# Tuning a nanobody against an Lcl C-terminal domain protein

The target was an Lcl C-terminal domain-containing protein from the bacterial phylum Nitrospinota. The site in question combined strands and loops, with aromatic, aliphatic and charged side chains close together.

Target sequence, possibly one domain of the full protein: MEHQKSGETGEILENKPKKRFVDNGDGTVTDYENNLMWKQTDAFQDTSKWTNWFTSQDYIRQLNLKKFAGYNTWRMPTIEEAESLFDENMSIRDMDRFEIYISPCFSPAGGFTTWTIEEREHGTAVVFYYRYGHANLANKELDVTKDTVRAVRSIS

The starting binder, a 126-residue nanobody: DVQLVESGGGLVQAGGSLRVSCAASGRTDSIFLMGWFRQAPGKEREFVAAILWSDGKTYYADSVKGRFTISRDSAKNTVYLQMNSLKPEDTAVYYCAAWVPLEIFGGYPIFMKIYWGQGTQVTVSS

This is the structural model for those sequences.
């Protein structure tokens, strides 16, 4: 039985997997599994305002104009990218103190959702919910359901 | 289990005004928002305006801000859209919408269902 060591299996120390999520210390988080970089705080944490789909894009545009963390390639996530943050084995607390299932590398006390770039019929877009691990549709013009956006970029 | 009936559409000259209304019936105590969408020939249905039923907060598409006003009469479960300074580009079928939450979590509605009216035609002649 091998393992040990300290985490179940401690062989080996020289073959330990790399961490998937790394806090870069500059307000960004790298996801090495998916080659993505996420902003550490969401739009609500930065502005004290919930967003609709359009004001989420305005927020992203402002990040790019100021070159947040030195980058001008920030964007809204796809549904697949938003879903990729969800992991039942990790959690932090949102601003209402409910668990959201994302890495502790992200700042607590934010919202529990992110808008995605995926539009649907009748003026809706897809929002991913980190309290539940699934998505739903929301009207792009409305900000009544405590939605926010988590900015992402590819690390080519 | 929410029914919506629009009225007040018609033909109006550019620069004119028109008011459309929408009366809700059925399970009206579950309505969170009411509002209006419109659809011109060959275009997707687009948002126009909405009003939050609890406190009257209003939302407008940029294309109608300053010209259209949404209001409500909560005793009659009715929403109104006053359309001023009408342009030929406002010509469309106007649909009433009611948003009903399927679930409330942490004090906030999620998973909205939208009920639609049959629409009322508004035509703005040049």

Residues are numbered sequentially along each chain, not by an antibody scheme. All structures and binding effects were computed, not measured. In each trial, a script made one or two swaps in the best design so far, the current lead, within the binding loops CDR1, CDR2 and CDR3.

## The later stretch of CDR3

Trial 1 made the swap M112Q in CDR3. The starting design could not be placed reliably on the target, so its methionine had no contacts to report. After the swap, the binder was predicted to hold on more loosely than the starting design. It still had no dependable placement, so contacts could not explain the result, though a polar amide may have suited this position less than a hydrophobic chain.

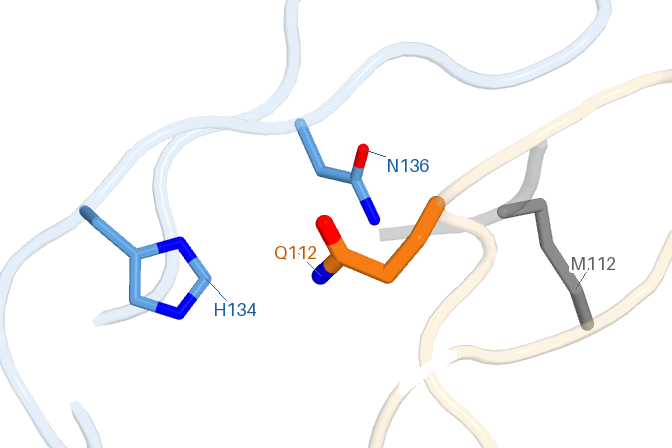
M112Q near target H134 and N136, with the old side chain in gray, the new one in orange and target residues in blue. Dashes in these pictures mark polar contacts in a single prediction; only those that persist from model to model count as bonds in the text.

Trial 2 tried Y108S, again on the starting design, where the tyrosine's partners were unknown. In the model, this appeared to leave the nanobody better at binding, and it became the current lead. A defined complex emerged, with S108 resting against target F112. The smaller side chain may have helped this version of CDR3 settle, although there was no earlier structure reliable enough to show a clash.

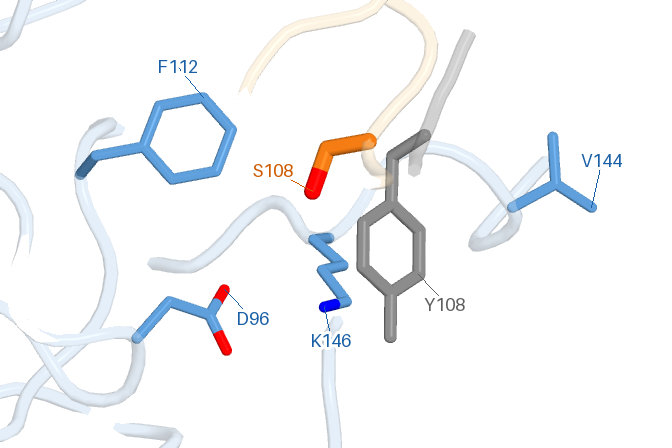
Y108S with target D96, F112, V144 and K146.

## The aromatic residues of CDR2 and CDR3

Trial 3 combined Y59V and F105D. In CDR2, Y59 lay against target L142 and V144 and hydrogen-bonded to D143. In CDR3, F105 touched target F98, R131 and Y132, with a backbone hydrogen bond to R131. In silico, the pair lowered affinity and was dropped. No trustworthy complex remained. Valine may have been too short, or aspartate uncomfortable beside aromatic rings, but the two effects could not be separated.

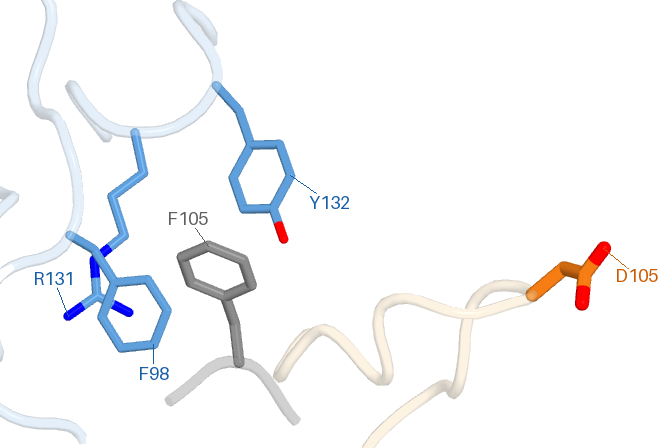
F105D overlaid on the earlier complex, with target F98, R131 and Y132.

Trial 4 tested F111T, replacing a CDR3 ring that nestled among target Y129, Y132, H134 and N136. Predicted binding was weaker, so F111 stayed. The variant had no clear position on the target. A small, polar threonine probably could not cover this largely aromatic patch as a broad phenyl ring did.

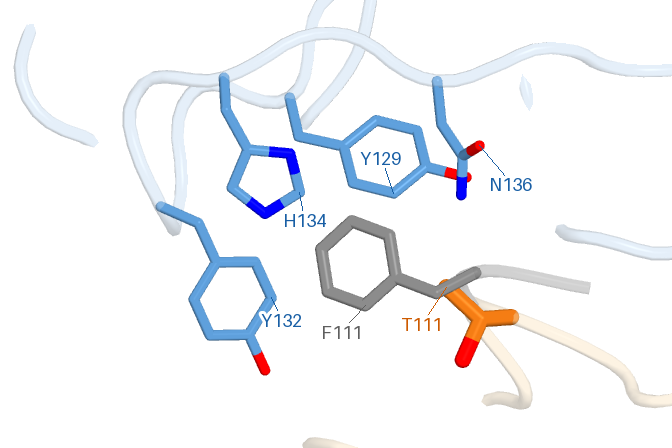
F111T with target Y129, Y132, H134 and N136.

## Around target R131 and Y132

Trial 5 paired E103M with F105S in CDR3. E103 hydrogen-bonded to target Y132, while F105 lay across target F98, R131 and Y132. Computed binding went up, and both swaps joined the current lead.

M103 now leaned on target Y132. S105 kept the backbone hydrogen bond to target R131, added hydrogen bonds to R131 and Y132, and also touched that tyrosine, while binder F111 lost contact with it. The two positions had roughly traded jobs, with 103 supplying packing and 105 polar bonds. That arrangement may have fitted better, though neither swap could be credited alone.

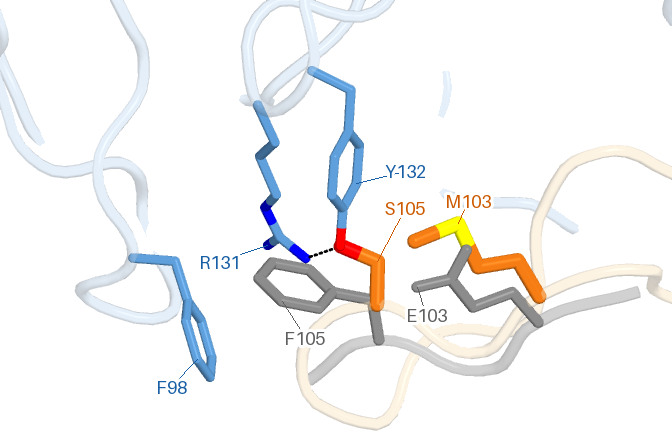
E103M and F105S with target F98, R131 and Y132.

Trial 6 introduced M103V and G106W. M103 rested on target Y132, and G106 only grazed target F98 and R131. Swapped into the current lead, the pair severely impaired modelled binding and was discarded. No reliable placement was found. Valine has less reach than methionine, and tryptophan needs far more room and allows fewer backbone shapes than glycine, so either could have disturbed the loop.

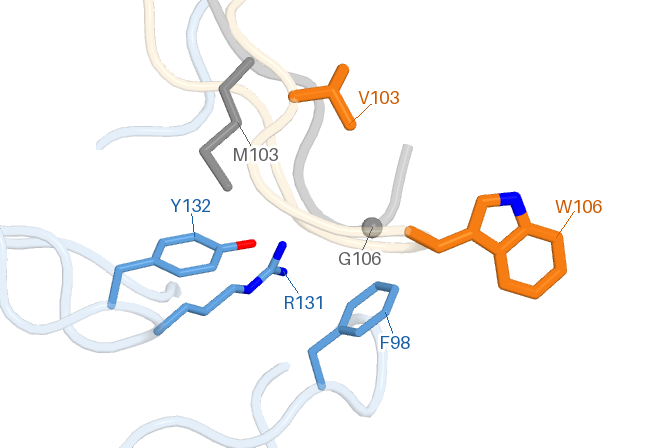
M103V and G106W with target F98, R131 and Y132.

Trial 7 made A50V and I110L. A50, in CDR2, brushed target L142, while I110, in CDR3, sat against target F112, Y129 and Y132. Afterward, the binder was expected to hold on far more loosely, and the current lead stood. New contacts could not be assigned. Valine may have crowded its surroundings, or leucine's different branching may have spoiled the fit among the target's rings.

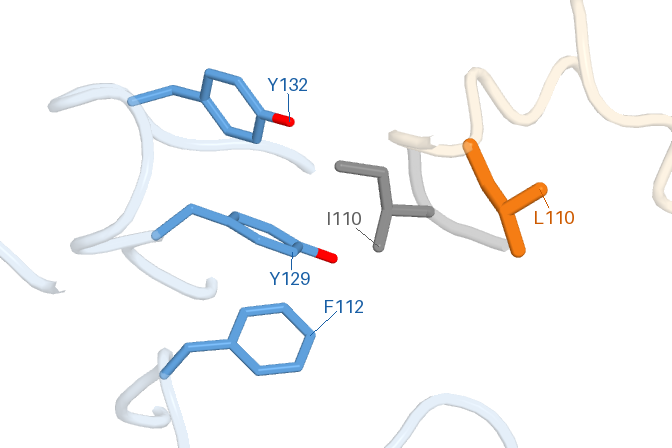
I110L overlaid on the earlier complex, with target F112, Y129 and Y132.

Trial 8 combined M103N with S105F. Both old residues touched target Y132, and S105 also hydrogen-bonded to it and to target R131. In the model, the nanobody came out far worse at binding, so neither swap was kept. It had no well-defined bound position. Earlier leads had accommodated F105, so the trouble may have lain with the asparagine, or with losing methionine's packing and serine's hydroxyl together.

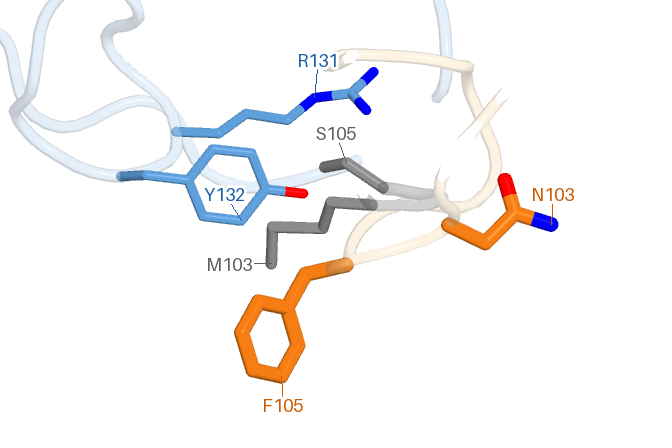
M103N and S105F with target R131 and Y132.

Trial 9 paired S105A with I110L, changing the serine bonded to target R131 and Y132 and the isoleucine beside target F112, Y129 and Y132. In silico, affinity fell sharply, and the current lead was unchanged. The model offered no credible complex. Alanine lacks a hydroxyl for hydrogen bonding, which may have mattered. I110L had now featured in two large losses, making it a suspect, though it had not been tested alone.

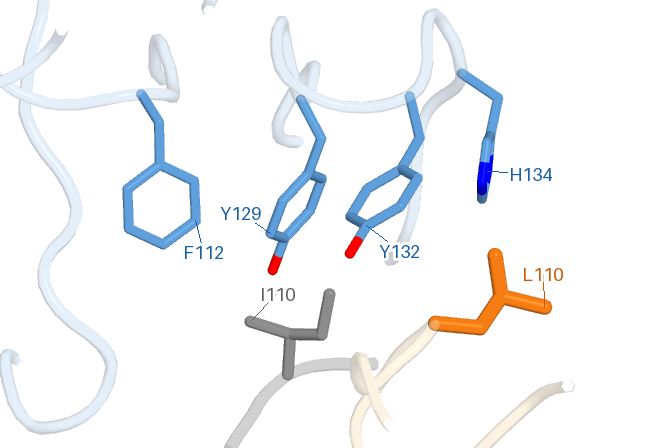
I110L overlaid on the earlier complex, with target F112, Y129, Y132 and H134.

## CDR2 and target D143

Trial 10 tested K57R, at a CDR2 lysine that only skimmed target D143. Predicted binding was about the same, and the current lead kept its lysine. The arginine made no consistent contact with the target. Exchanging one positive side chain for another at the interface's edge probably changed little.

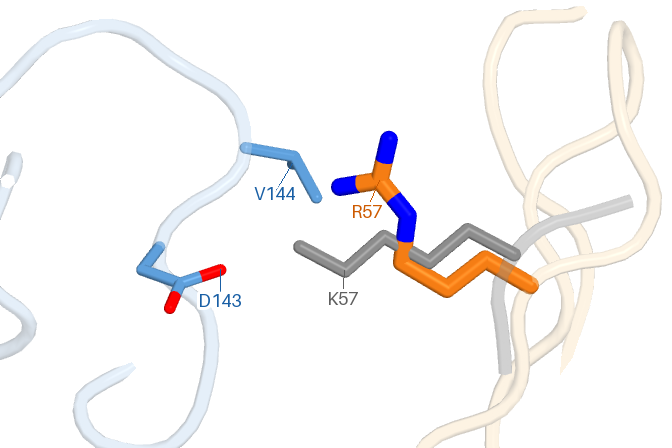
K57R with target D143 and V144.

Trial 11 tried Y59F. The tyrosine packed against target L142 and V144 and hydrogen-bonded to D143. Computed binding stayed roughly put, and Y59 was retained. Phenylalanine lost the hydrogen bond but preserved both hydrophobic contacts, suggesting that the ring did most of the work here.

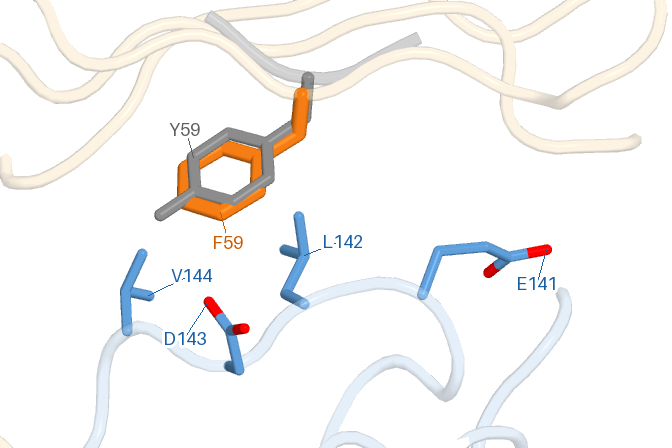
Y59F with target E141, L142, D143 and V144.

## The target loop from V144 to K146

Trial 12 made S108K, at the serine resting against target F112. Placed in the current lead, the swap impaired predicted binding and was dropped. K108 lay against target K146 instead. Binder F111 regained contact with target Y132, but binder S105 lost its backbone hydrogen bond to target R131, along with its bond and packing to Y132. Bringing two positive charges together may have shifted CDR3, at a cost several residues away.

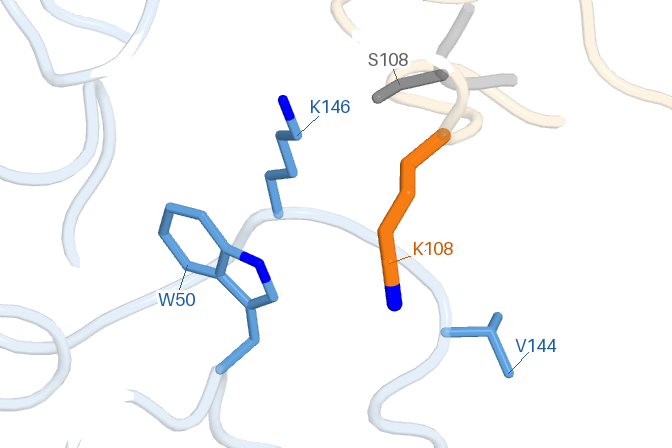
K108S in an overlay of the two binders, with target W50, V144 and K146.

Trial 13 combined F32S and M112T. F32, in CDR1, touched target V144, and M112 touched target T145. With both swaps, the binder was predicted to grip far more loosely, so the current lead remained. The variant could not be placed with confidence. Two small polar residues probably covered this loop less well than the hydrophobic ones had, but their separate contributions were unknown.

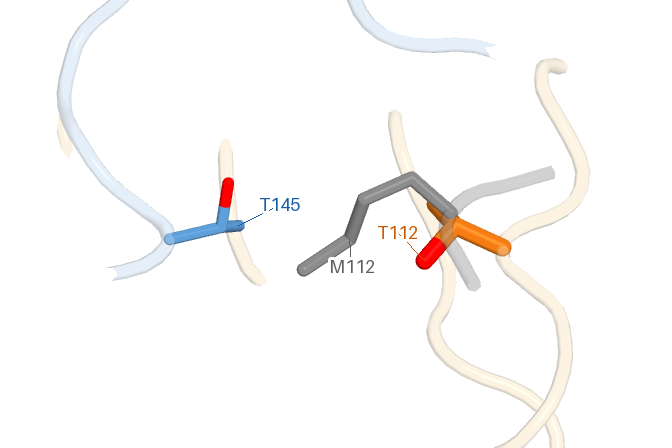
M112T overlaid on the earlier complex, with target T145.

Trial 14 tested M112L, changing only the methionine against target T145. In the model, this left the nanobody far better at binding, and it became the current lead. L112 still touched target T145, while binder S108 gained a hydrogen bond to target K146. Leucine is hydrophobic but less flexible than methionine, so it may have steadied CDR3. A preference for nonpolar side chains would also fit the glutamine and threonine results, although the contacts only partly explained so large a gain.

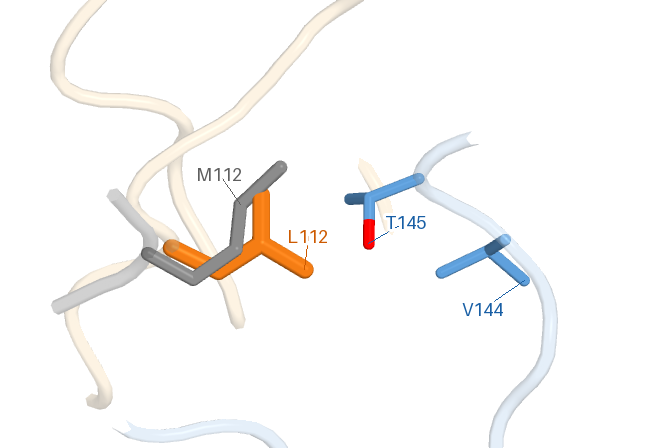
M112L with target V144 and T145.

Trial 15 paired K57R with S108Y. In the current lead, K57 formed a salt bridge with target D143, and S108 hydrogen-bonded to target K146. Modelled binding was about the same, and neither swap was adopted. R57 made only glancing contact with target D143, Y108 lay against target K146, and binder W116 gained contact with target H122. New packing may have offset the lost polar bonds. Serine's earlier advantage over tyrosine may therefore have depended on the surrounding sequence.

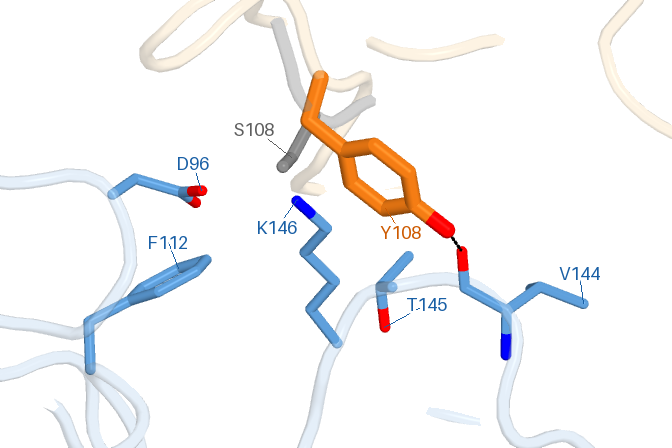
S108Y with target D96, F112, V144, T145 and K146.

## The whole interface

The best design came from trial 14 and carried E103M, F105S, Y108S and M112L, all in CDR3. It was predicted to bind far better than the start, with a confidently modelled interface.

Its sequence: DVQLVESGGGLVQAGGSLRVSCAASGRTDSIFLMGWFRQAPGKEREFVAAILWSDGKTYYADSVKGRFTISRDSAKNTVYLQMNSLKPEDTAVYYCAAWVPLMISGGSPIFLKIYWGQGTQVTVSS

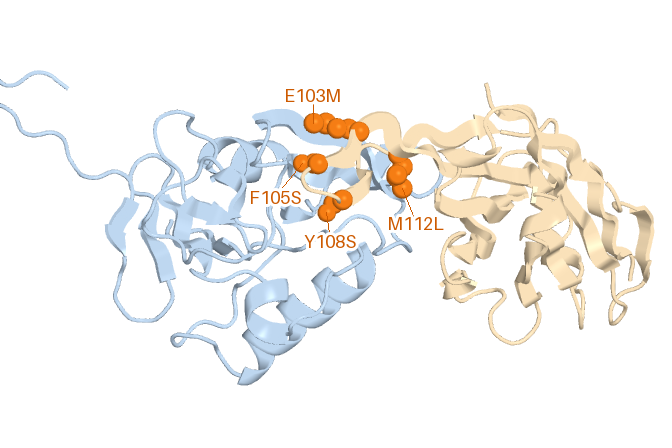
The final complex, with the target in pale blue, the binder in pale orange and the side chains that differ from the start as orange spheres.

The predictions favored a CDR3 that covered the target's aromatic patch around Y129 and Y132, using a ring at binder position 111, probably isoleucine at 110, and methionine at 103 paired with a hydrogen-bonding serine at 105. Leucine at 112, against target T145, gave the largest predicted gain. Position 108 accepted serine or, in one context, tyrosine.

Along target residues 141 to 144, binder position 59 worked with either aromatic ring tried, and 57 with either lysine or arginine. Binder F32, L33, F47 and W99 also packed along this loop, and R45 met target H122, though none was tested individually.

The predictions argued against lysine at 108, a small polar residue at 111 and polar residues at 112. Less certainly, because the evidence came from paired swaps, they also disfavored shortening 103, adding bulk at 50 or 106, and removing the rings at 32 or 59.